# Editing a minibinder against a bacterial YbhB/YbcL protein

How does a small helical protein get a grip on a surface made mostly of loops? The site on our target, a bacterial YbhB/YbcL family Raf kinase inhibitor-like protein, mixes prolines, a methionine and aromatic rings with exposed backbone. A binder has to cover the greasy parts without leaving the polar groups buried and unpaired.

Target sequence: MKLIRMTMPLLTATLLLIFCSSCSKKDEIRPLTQGGVMKLSCSAFADGEKIPVEFAKLGENRIPPLEIAGVPDGTKTLAIIVHDPDAPMPGGFYHWTLWNIPPETTSIGTGNLPAGAVEGETSWGTSGYNGPQPPFGTHRYIFYLYALNTDLNLPADSNVKELKAAMKEHVLEITSLTGKFAAKDNP

Starting minibinder, 68 residues: DIEENKENYPEFKEIMEDWLEKDYPDDKKAHEIWDEFLEKAEKDIGGFKDYATEFMTKMKDLGHVPPF

Predicted starting complex, target first:
Amino acid sequence: MKLIRMTMPLLTATLLLIFCSSCSKKDEIRPLTQGGVMKLSCSAFADGEKIPVEFAKLGENRIPPLEIAGVPDGTKTLAIIVHDPDAPMPGGFYHWTLWNIPPETTSIGTGNLPAGAVEGETSWGTSGYNGPQPPFGTHRYIFYLYALNTDLNLPADSNVKELKAAMKEHVLEITSLTGKFAAKDNP
Amino acid sequence: DIEENKENYPEFKEIMEDWLEKDYPDDKKAHEIWDEFLEKAEKDIGGFKDYATEFMTKMKDLGHVPPF
Repeated sequence: MKLIRMTMPLLTATLLLIFCSSCSKKDEIRPLTQGGVMKLSCSAFADGEKIPVEFAKLGENRIPPLEIAGVPDGTKTLAIIVHDPDAPMPGGFYHWTLWNIPPETTSIGTGNLPAGAVEGETSWGTSGYNGPQPPFGTHRYIFYLYALNTDLNLPADSNVKELKAAMKEHVLEITSLTGKFAAKDNP
Repeated sequence: DIEENKENYPEFKEIMEDWLEKDYPDDKKAHEIWDEFLEKAEKDIGGFKDYATEFMTKMKDLGHVPPF
């Protein structure tokens, strides 16, 4: 009986590495299901392309015309978070949050916020959409769309950390739309 | 990337100096924090992004809202 004990220590070491990786994910939003066909798009820019100056902070600061399709069955509300991971701030910069969006919503834009939807506090310290204003280079602006199996009992002007905590364990599906904006294009 | 930082530093400098002159012209502490950033970035452009993050964090601690 010489075969069994030499392989177990190596497998144990591998499991420790996996656990260390898992510990770093405590703030990550994990969907309850994998895959799906939910789509967030914009008629003003394609995924990975430049955001028009109309939607930038120093431009007209309008909410881009967002289009939503493929919302999964069982969705009670939608939520949006807009994040610049390239901003020179710890954790990046949050430009917009919106939750309790009705699940049948197909479009969102300036002057067209869905009834019952709530805007939260951004990294600006105020609520509502603030468009791109990068202080250098070209930044990514990631529009996350979340399908939730619940509505959120979350006060207006709650911050992104509170919103993410409230969404935890309720996310059916996540999709995103990425736009880019360059500091040289600030008006 | 060193070359990217060299390209971005002058742009950041112009934008931040315009912001400080417009919104905080007489704030001695804000200008001291800015001068500290300039000294670090000019000596070590490879650290530009880390120094910019440090600058913005200190400005936020003073209650100043950065122009993003």

All structures and binding outcomes here are computational estimates, and none has been measured.

In the starting model, the binder's helix 1 lies against target P135 and F136, helix 3 reaches target P88, M89 and P90, and the C-terminal loop meets target F93, W124 and Q133. A script chooses the edits, and each mutant is built on the running best and compared with it.

## F12->R and I15->T

The model says F12->R with I15->T greatly weakens the interface. In the starting binder's helix 1, F12 rests against target P135 and F136, and I15 also touches P135. The mutant cannot be placed reliably. Putting a charged arginine against nonpolar rings is a plausible cause, though its effect cannot be separated from the threonine's.

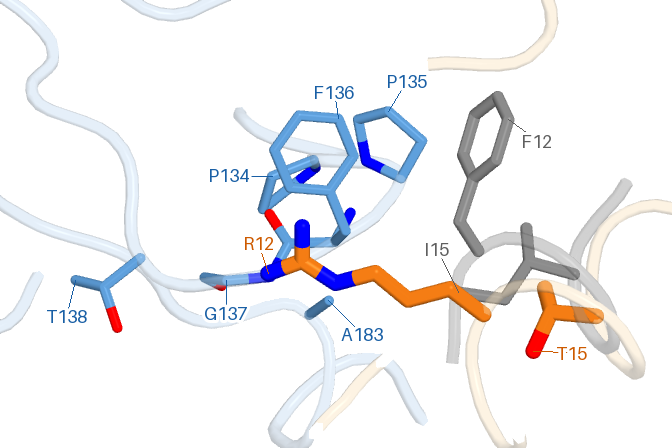
F12->R and I15->T laid onto the earlier pose near target P135 and F136, with old side chains gray, new ones orange and target residues blue. In every panel, a dashed line is a polar contact in that particular model; the text goes by what most predictions agree on, which may be fewer bonds.

## E39->S and K49->L

After E39->S and K49->L, the binder is predicted to gain affinity over the running best. Position 39, in helix 2, makes no lasting contact with either side chain. In helix 3, K49 also has none, but L49 reaches target F136, joining binder N8, E11, F12 and F48 around that ring. Extra hydrophobic cover is the likelier explanation, although the serine may contribute. Both edits carry forward.

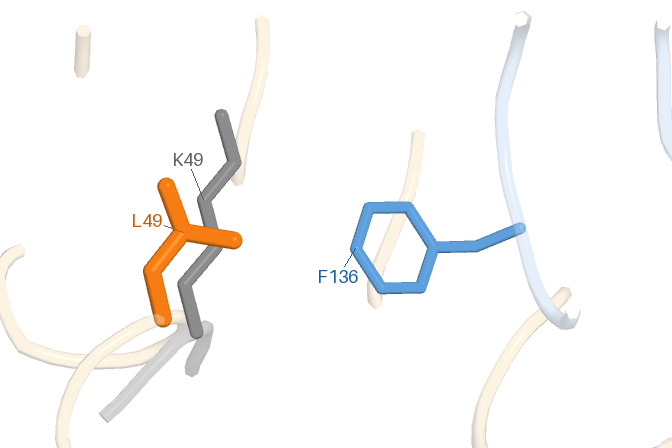
K49->L beside target F136.

## F12->W and F68->H

Given F12->W and F68->H, the model expects sharply diminished binding. F68, the binder's last residue, sits among target A87, P88, M89, F93, Q133 and P135. Histidine makes that ring more polar, while tryptophan adds bulk where F12 meets target P135 and F136. Either could disturb the fit, and there is no dependable bound structure to tell us which.

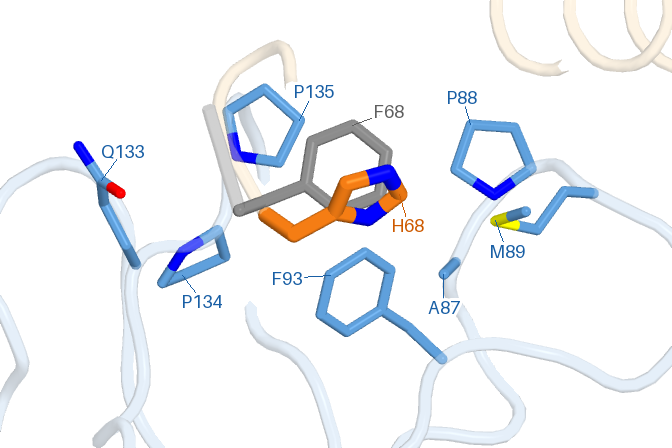
F68->H among target P88, M89, F93 and Q133.

## E11->S and P67->K

With E11->S and P67->K, predicted binding suffers badly. Binder E11, in helix 1, lies along target F136 and A183 and hydrogen-bonds to the backbone of G137. In the binder's tail, P67 makes a backbone hydrogen bond to target Q133. The mutant finds no convincing placement. Serine is probably too short to do the glutamate's job, and losing proline may also loosen the tail.

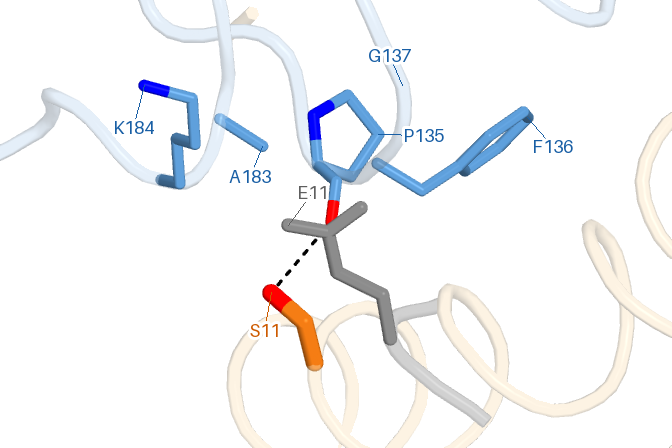
E11->S near target F136, G137, A183 and K184.

## F12->L and F68->L

According to the model, F12->L with F68->L leaves a much weaker interface. Both positions stay hydrophobic, yet the binder docks differently: L12 meets target P88 instead of P135 and F136, while L68 leaves the M89 and F93 region for F136. This suggests that shape matters as well as greasiness at one or both positions.

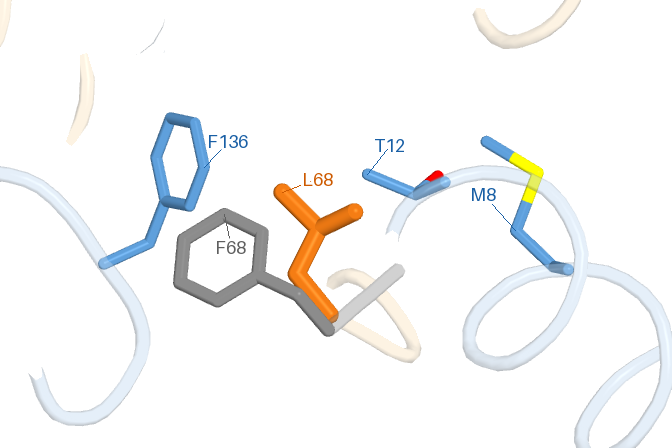
F68->L near target M8, T12 and F136, with the old binder laid onto the new pose.

## N8->D and F48->Y

After N8->D and F48->Y, the binder shows a large computed loss in affinity. Its N8, in helix 1, and F48, in helix 3, both border target F136. The edits bring a charge and a hydroxyl toward that ring, and the model no longer settles on a binding mode. The cost of stripping water from either group could be responsible.

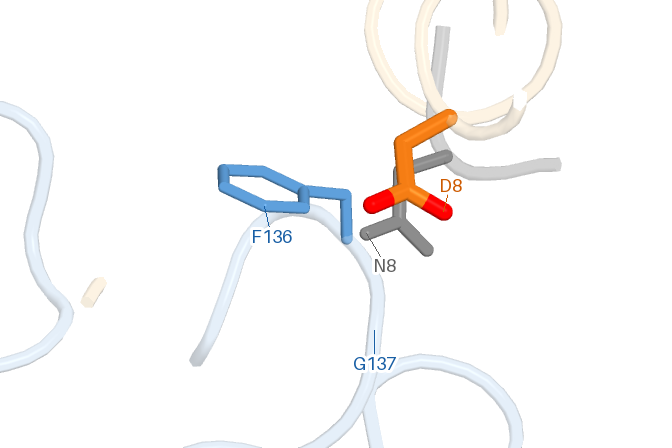
N8->D next to target F136 and G137.

## N8->S

Given N8->S alone, the model expects greatly diminished binding. Where asparagine leans on target F136, the shorter serine yields no trustworthy complex at all. Both are neutral and polar, so the position seems to depend on asparagine's particular size or amide geometry, although the contact alone does not explain so large an effect.

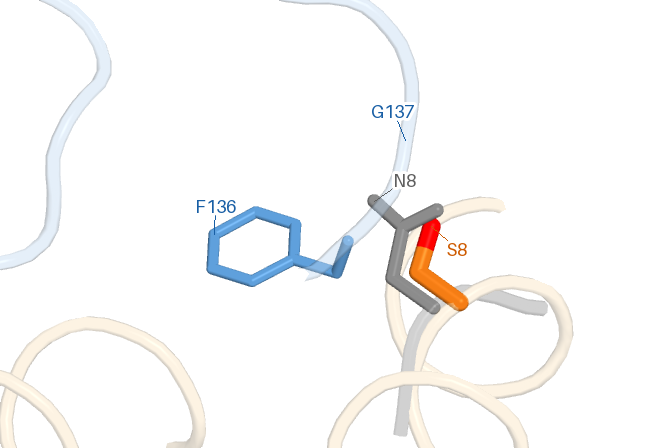
N8->S laid onto the earlier pose, beside target F136 and G137.

## E11->D and I15->V

When E11->D and I15->V are combined, modelled binding suffers. Each edit removes a carbon from a helix 1 side chain. V15 still reaches target P135, whereas D11 keeps target F136 but loses A183 and the hydrogen bond to G137. Aspartate preserves the charge, so the lost contacts suggest that glutamate's reach matters, without ruling out a cost from valine.

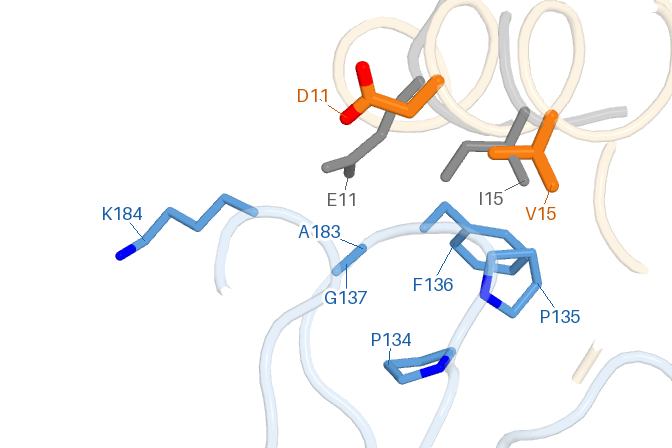
E11->D and I15->V facing target P135, F136, G137 and A183.

## E11->Y and F68->Y

The model says E11->Y with F68->Y weakens the interface severely. Y11 touches target K184 but gives up F136, A183 and the G137 hydrogen bond. Y68 keeps much of phenylalanine's neighborhood and forms backbone hydrogen bonds with target Q133 and Y141, while binder P67 loses its own bond to Q133 and M56 slips from target M89 to P135. Position 11 looks the likelier culprit, but the rearrangement around the tail could share the blame.

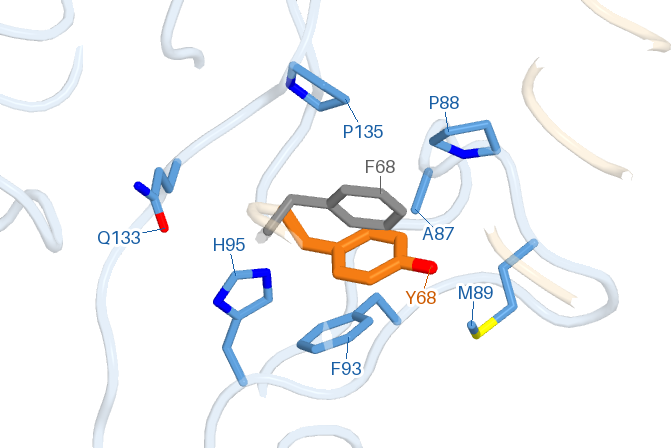
F68->Y among target P88, M89, F93, H95 and Q133.

## I15->Q

After I15->Q, predicted affinity is about level with the running best. Glutamine maintains the contact with target P135, presumably through its methylene groups, and binder P66 picks up target M89. Position 15 apparently does not need a fully hydrophobic side chain. The edit is not carried forward.

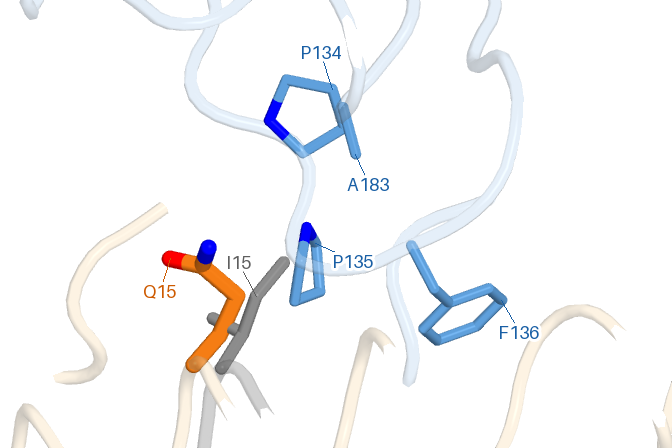
I15->Q near target P134, P135 and F136.

## E11->Y and L49->W

Given E11->Y and L49->W, expected binding falls steeply. Binder E11 and L49 both flank target F136, and with large aromatics in their places the model offers no reliable complex. Crowding around the ring, loss of glutamate's bond to target G137, or both could account for this.

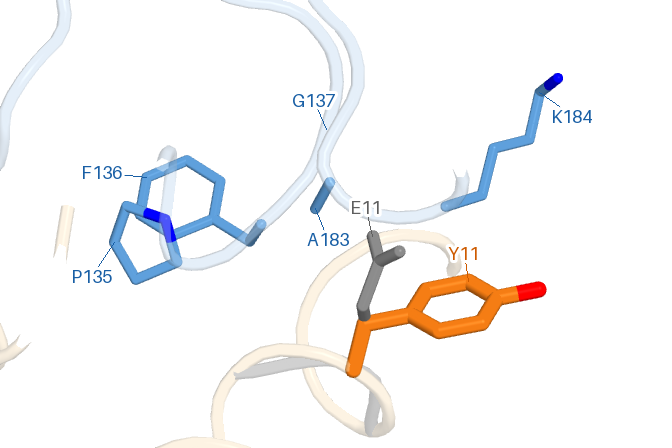
E11->Y laid onto the earlier pose, near target F136, G137 and K184.

## N8->I and I15->V

With N8->I and I15->V, computed binding suffers heavily. The binder shifts, taking position 8 from target F136 over to P88, M89 and P90. V15 keeps target P135 and adds P88 and F136, but binder E11 loses target G137 and A183, and F12 loses P135. The new hydrophobic contacts seem a poor trade for helix 1's original alignment.

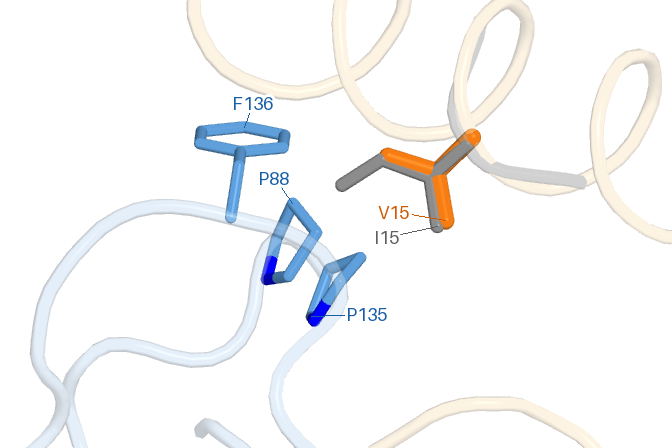
I15->V near target P88, P135 and F136, with the old binder laid onto the new pose.

## E11->N and T53->V

The model finds a far weaker interface with E11->N and T53->V. N11 only grazes target P135, with none of glutamate's contacts left. In helix 3, T53 spans target P88, M89 and P90, whereas V53 retains just P88. A shorter reach at position 11 is again a reasonable suspect, but both sites lose ground.

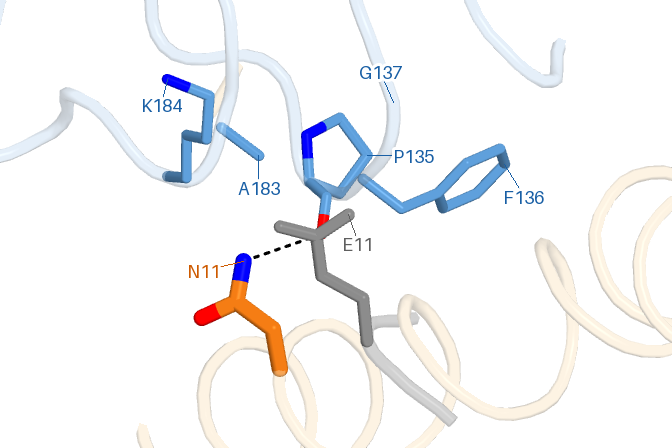
E11->N near target P135, F136, G137 and A183.

## P67->Y

After P67->Y, the binder shows a predicted gain in affinity. Proline's backbone hydrogen bond to target Q133 gives way to tyrosine lying against that residue. Elsewhere, binder M56 gains target P135 and binder P66 leaves target F93. The broad ring, or a backbone freed from proline's constraint, may help the tail settle. This mutant becomes the running best.

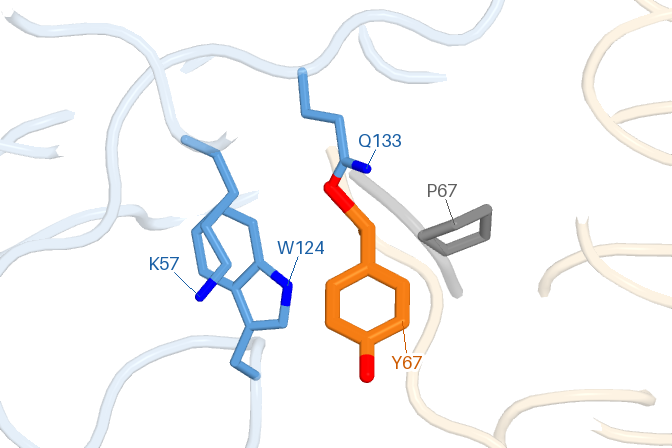
P67->Y with target K57, W124 and Q133.

## Y24->R and F68->Q

Given Y24->R and F68->Q, the model expects improved binding. Binder position 24 is in a loop with no persistent target contact before or after. In the running best, F68 touches target P88 and F93 and makes a backbone hydrogen bond to H95. Q68 keeps F93 and H95, trades P88 for W124, and adds backbone hydrogen bonds with target Y141 and Q133. Binder Y67 also gains target P134.

Glutamine may help by letting the tail's backbone seat more snugly, though an indirect effect of arginine remains possible. Both edits carry forward.

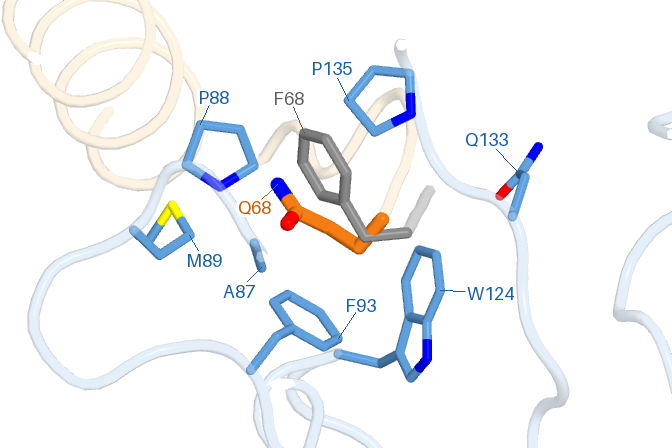
F68->Q among target P88, F93, W124 and Q133.

## A52->I and K60->F

With A52->I and K60->F, predicted binding suffers. Both helix 3 edits add nonpolar contact: I52 presses against target P88 and F136, which alanine only brushes, and F60 keeps target M89 while adding F93. However, lysine's hydrogen bond to the target's S123 backbone disappears, and binder T53 loses target P88 and M89. The added bulk may displace more useful contacts than it creates.

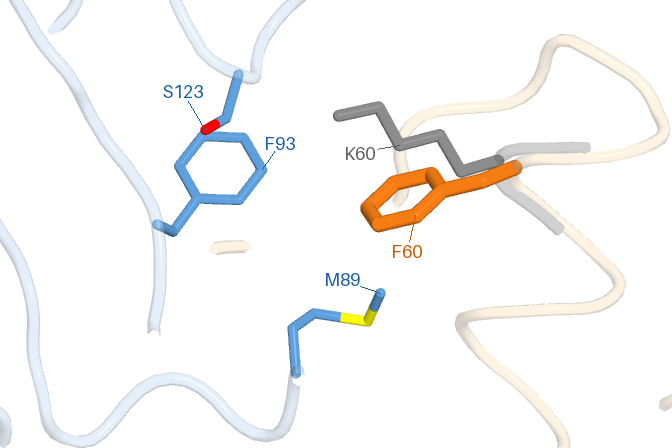
K60->F near target M89, F93 and S123.

## I15->F

The model says I15->F drastically weakens the interface. Isoleucine fits against target P135, but the phenylalanine mutant has no credible docked arrangement. Since glutamine is tolerated here in an earlier design, the likely problem is a rigid ring too large for the space.

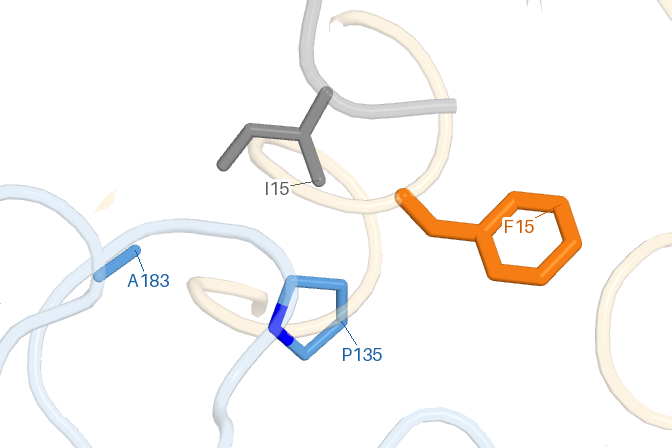
I15->F laid onto the earlier pose, beside target P135 and A183.

## R24->A and M56->N

After R24->A and M56->N, the binder is expected to lose affinity relative to the running best. Loop position 24 still has no stable contact. In helix 3, M56 covers target P88, M89 and P135. N56 keeps M89 and hydrogen-bonds to the P88 backbone, but no longer reaches P135. Binder K60 also loses target M89, while A52 gains P88. The new bond probably fails to repay the lost hydrophobic cover, although removing arginine may matter too.

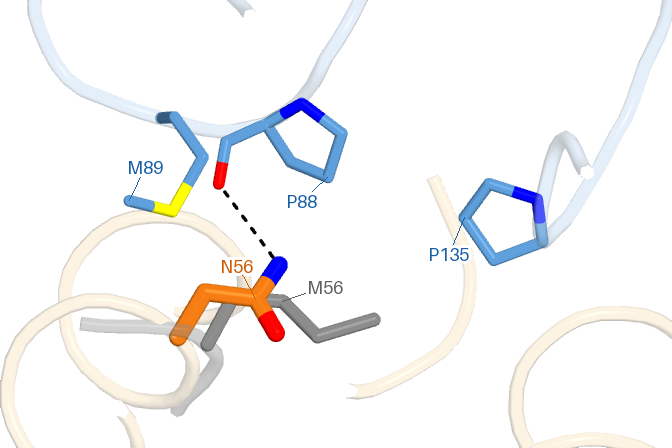
M56->N facing target P88, M89 and P135.

## What this target wants

The overall best design carries Y24->R, E39->S, K49->L, P67->Y and F68->Q. Its predicted binding is far better than the starting design's, and its interface is modelled with confidence.

Final sequence: DIEENKENYPEFKEIMEDWLEKDRPDDKKAHEIWDEFLSKAEKDIGGFLDYATEFMTKMKDLGHVPYQ

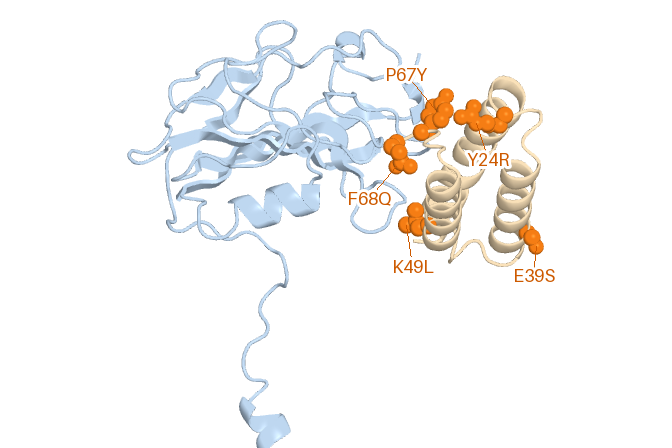
The whole final complex, with the target pale blue, the binder pale orange and side chains that differ from the start as orange spheres.

The predictions favor a close-fitting collar around target P135 and F136, built from binder N8, F12, F48 and L49, with a medium-sized residue such as isoleucine or glutamine at 15. They also favor glutamate at 11, long enough to hydrogen-bond to the target backbone at G137 and K184. Every mutant that replaces E11 or F12 fares worse, though always alongside another edit.

Along helix 3, the model prefers T53 and a flexible, nonpolar M56 over target P88 and M89, with K60 reaching the target's S123 backbone. In the tail, it favors hydrophobic V65 against target F93 and W124, aromatic Y67 against target L58 and Q133 through P135, and Q68 with backbone hydrogen bonds to target H95, Q133 and Y141. Of the retained edits, only P67->Y shows its predicted benefit in isolation.

The clearest things to avoid are serine at binder position 8 and phenylalanine at 15. The paired edits also argue, less directly, against shortening E11, replacing F12, making position 56 small and polar, or adding bulk to helix 3 at the expense of existing contacts.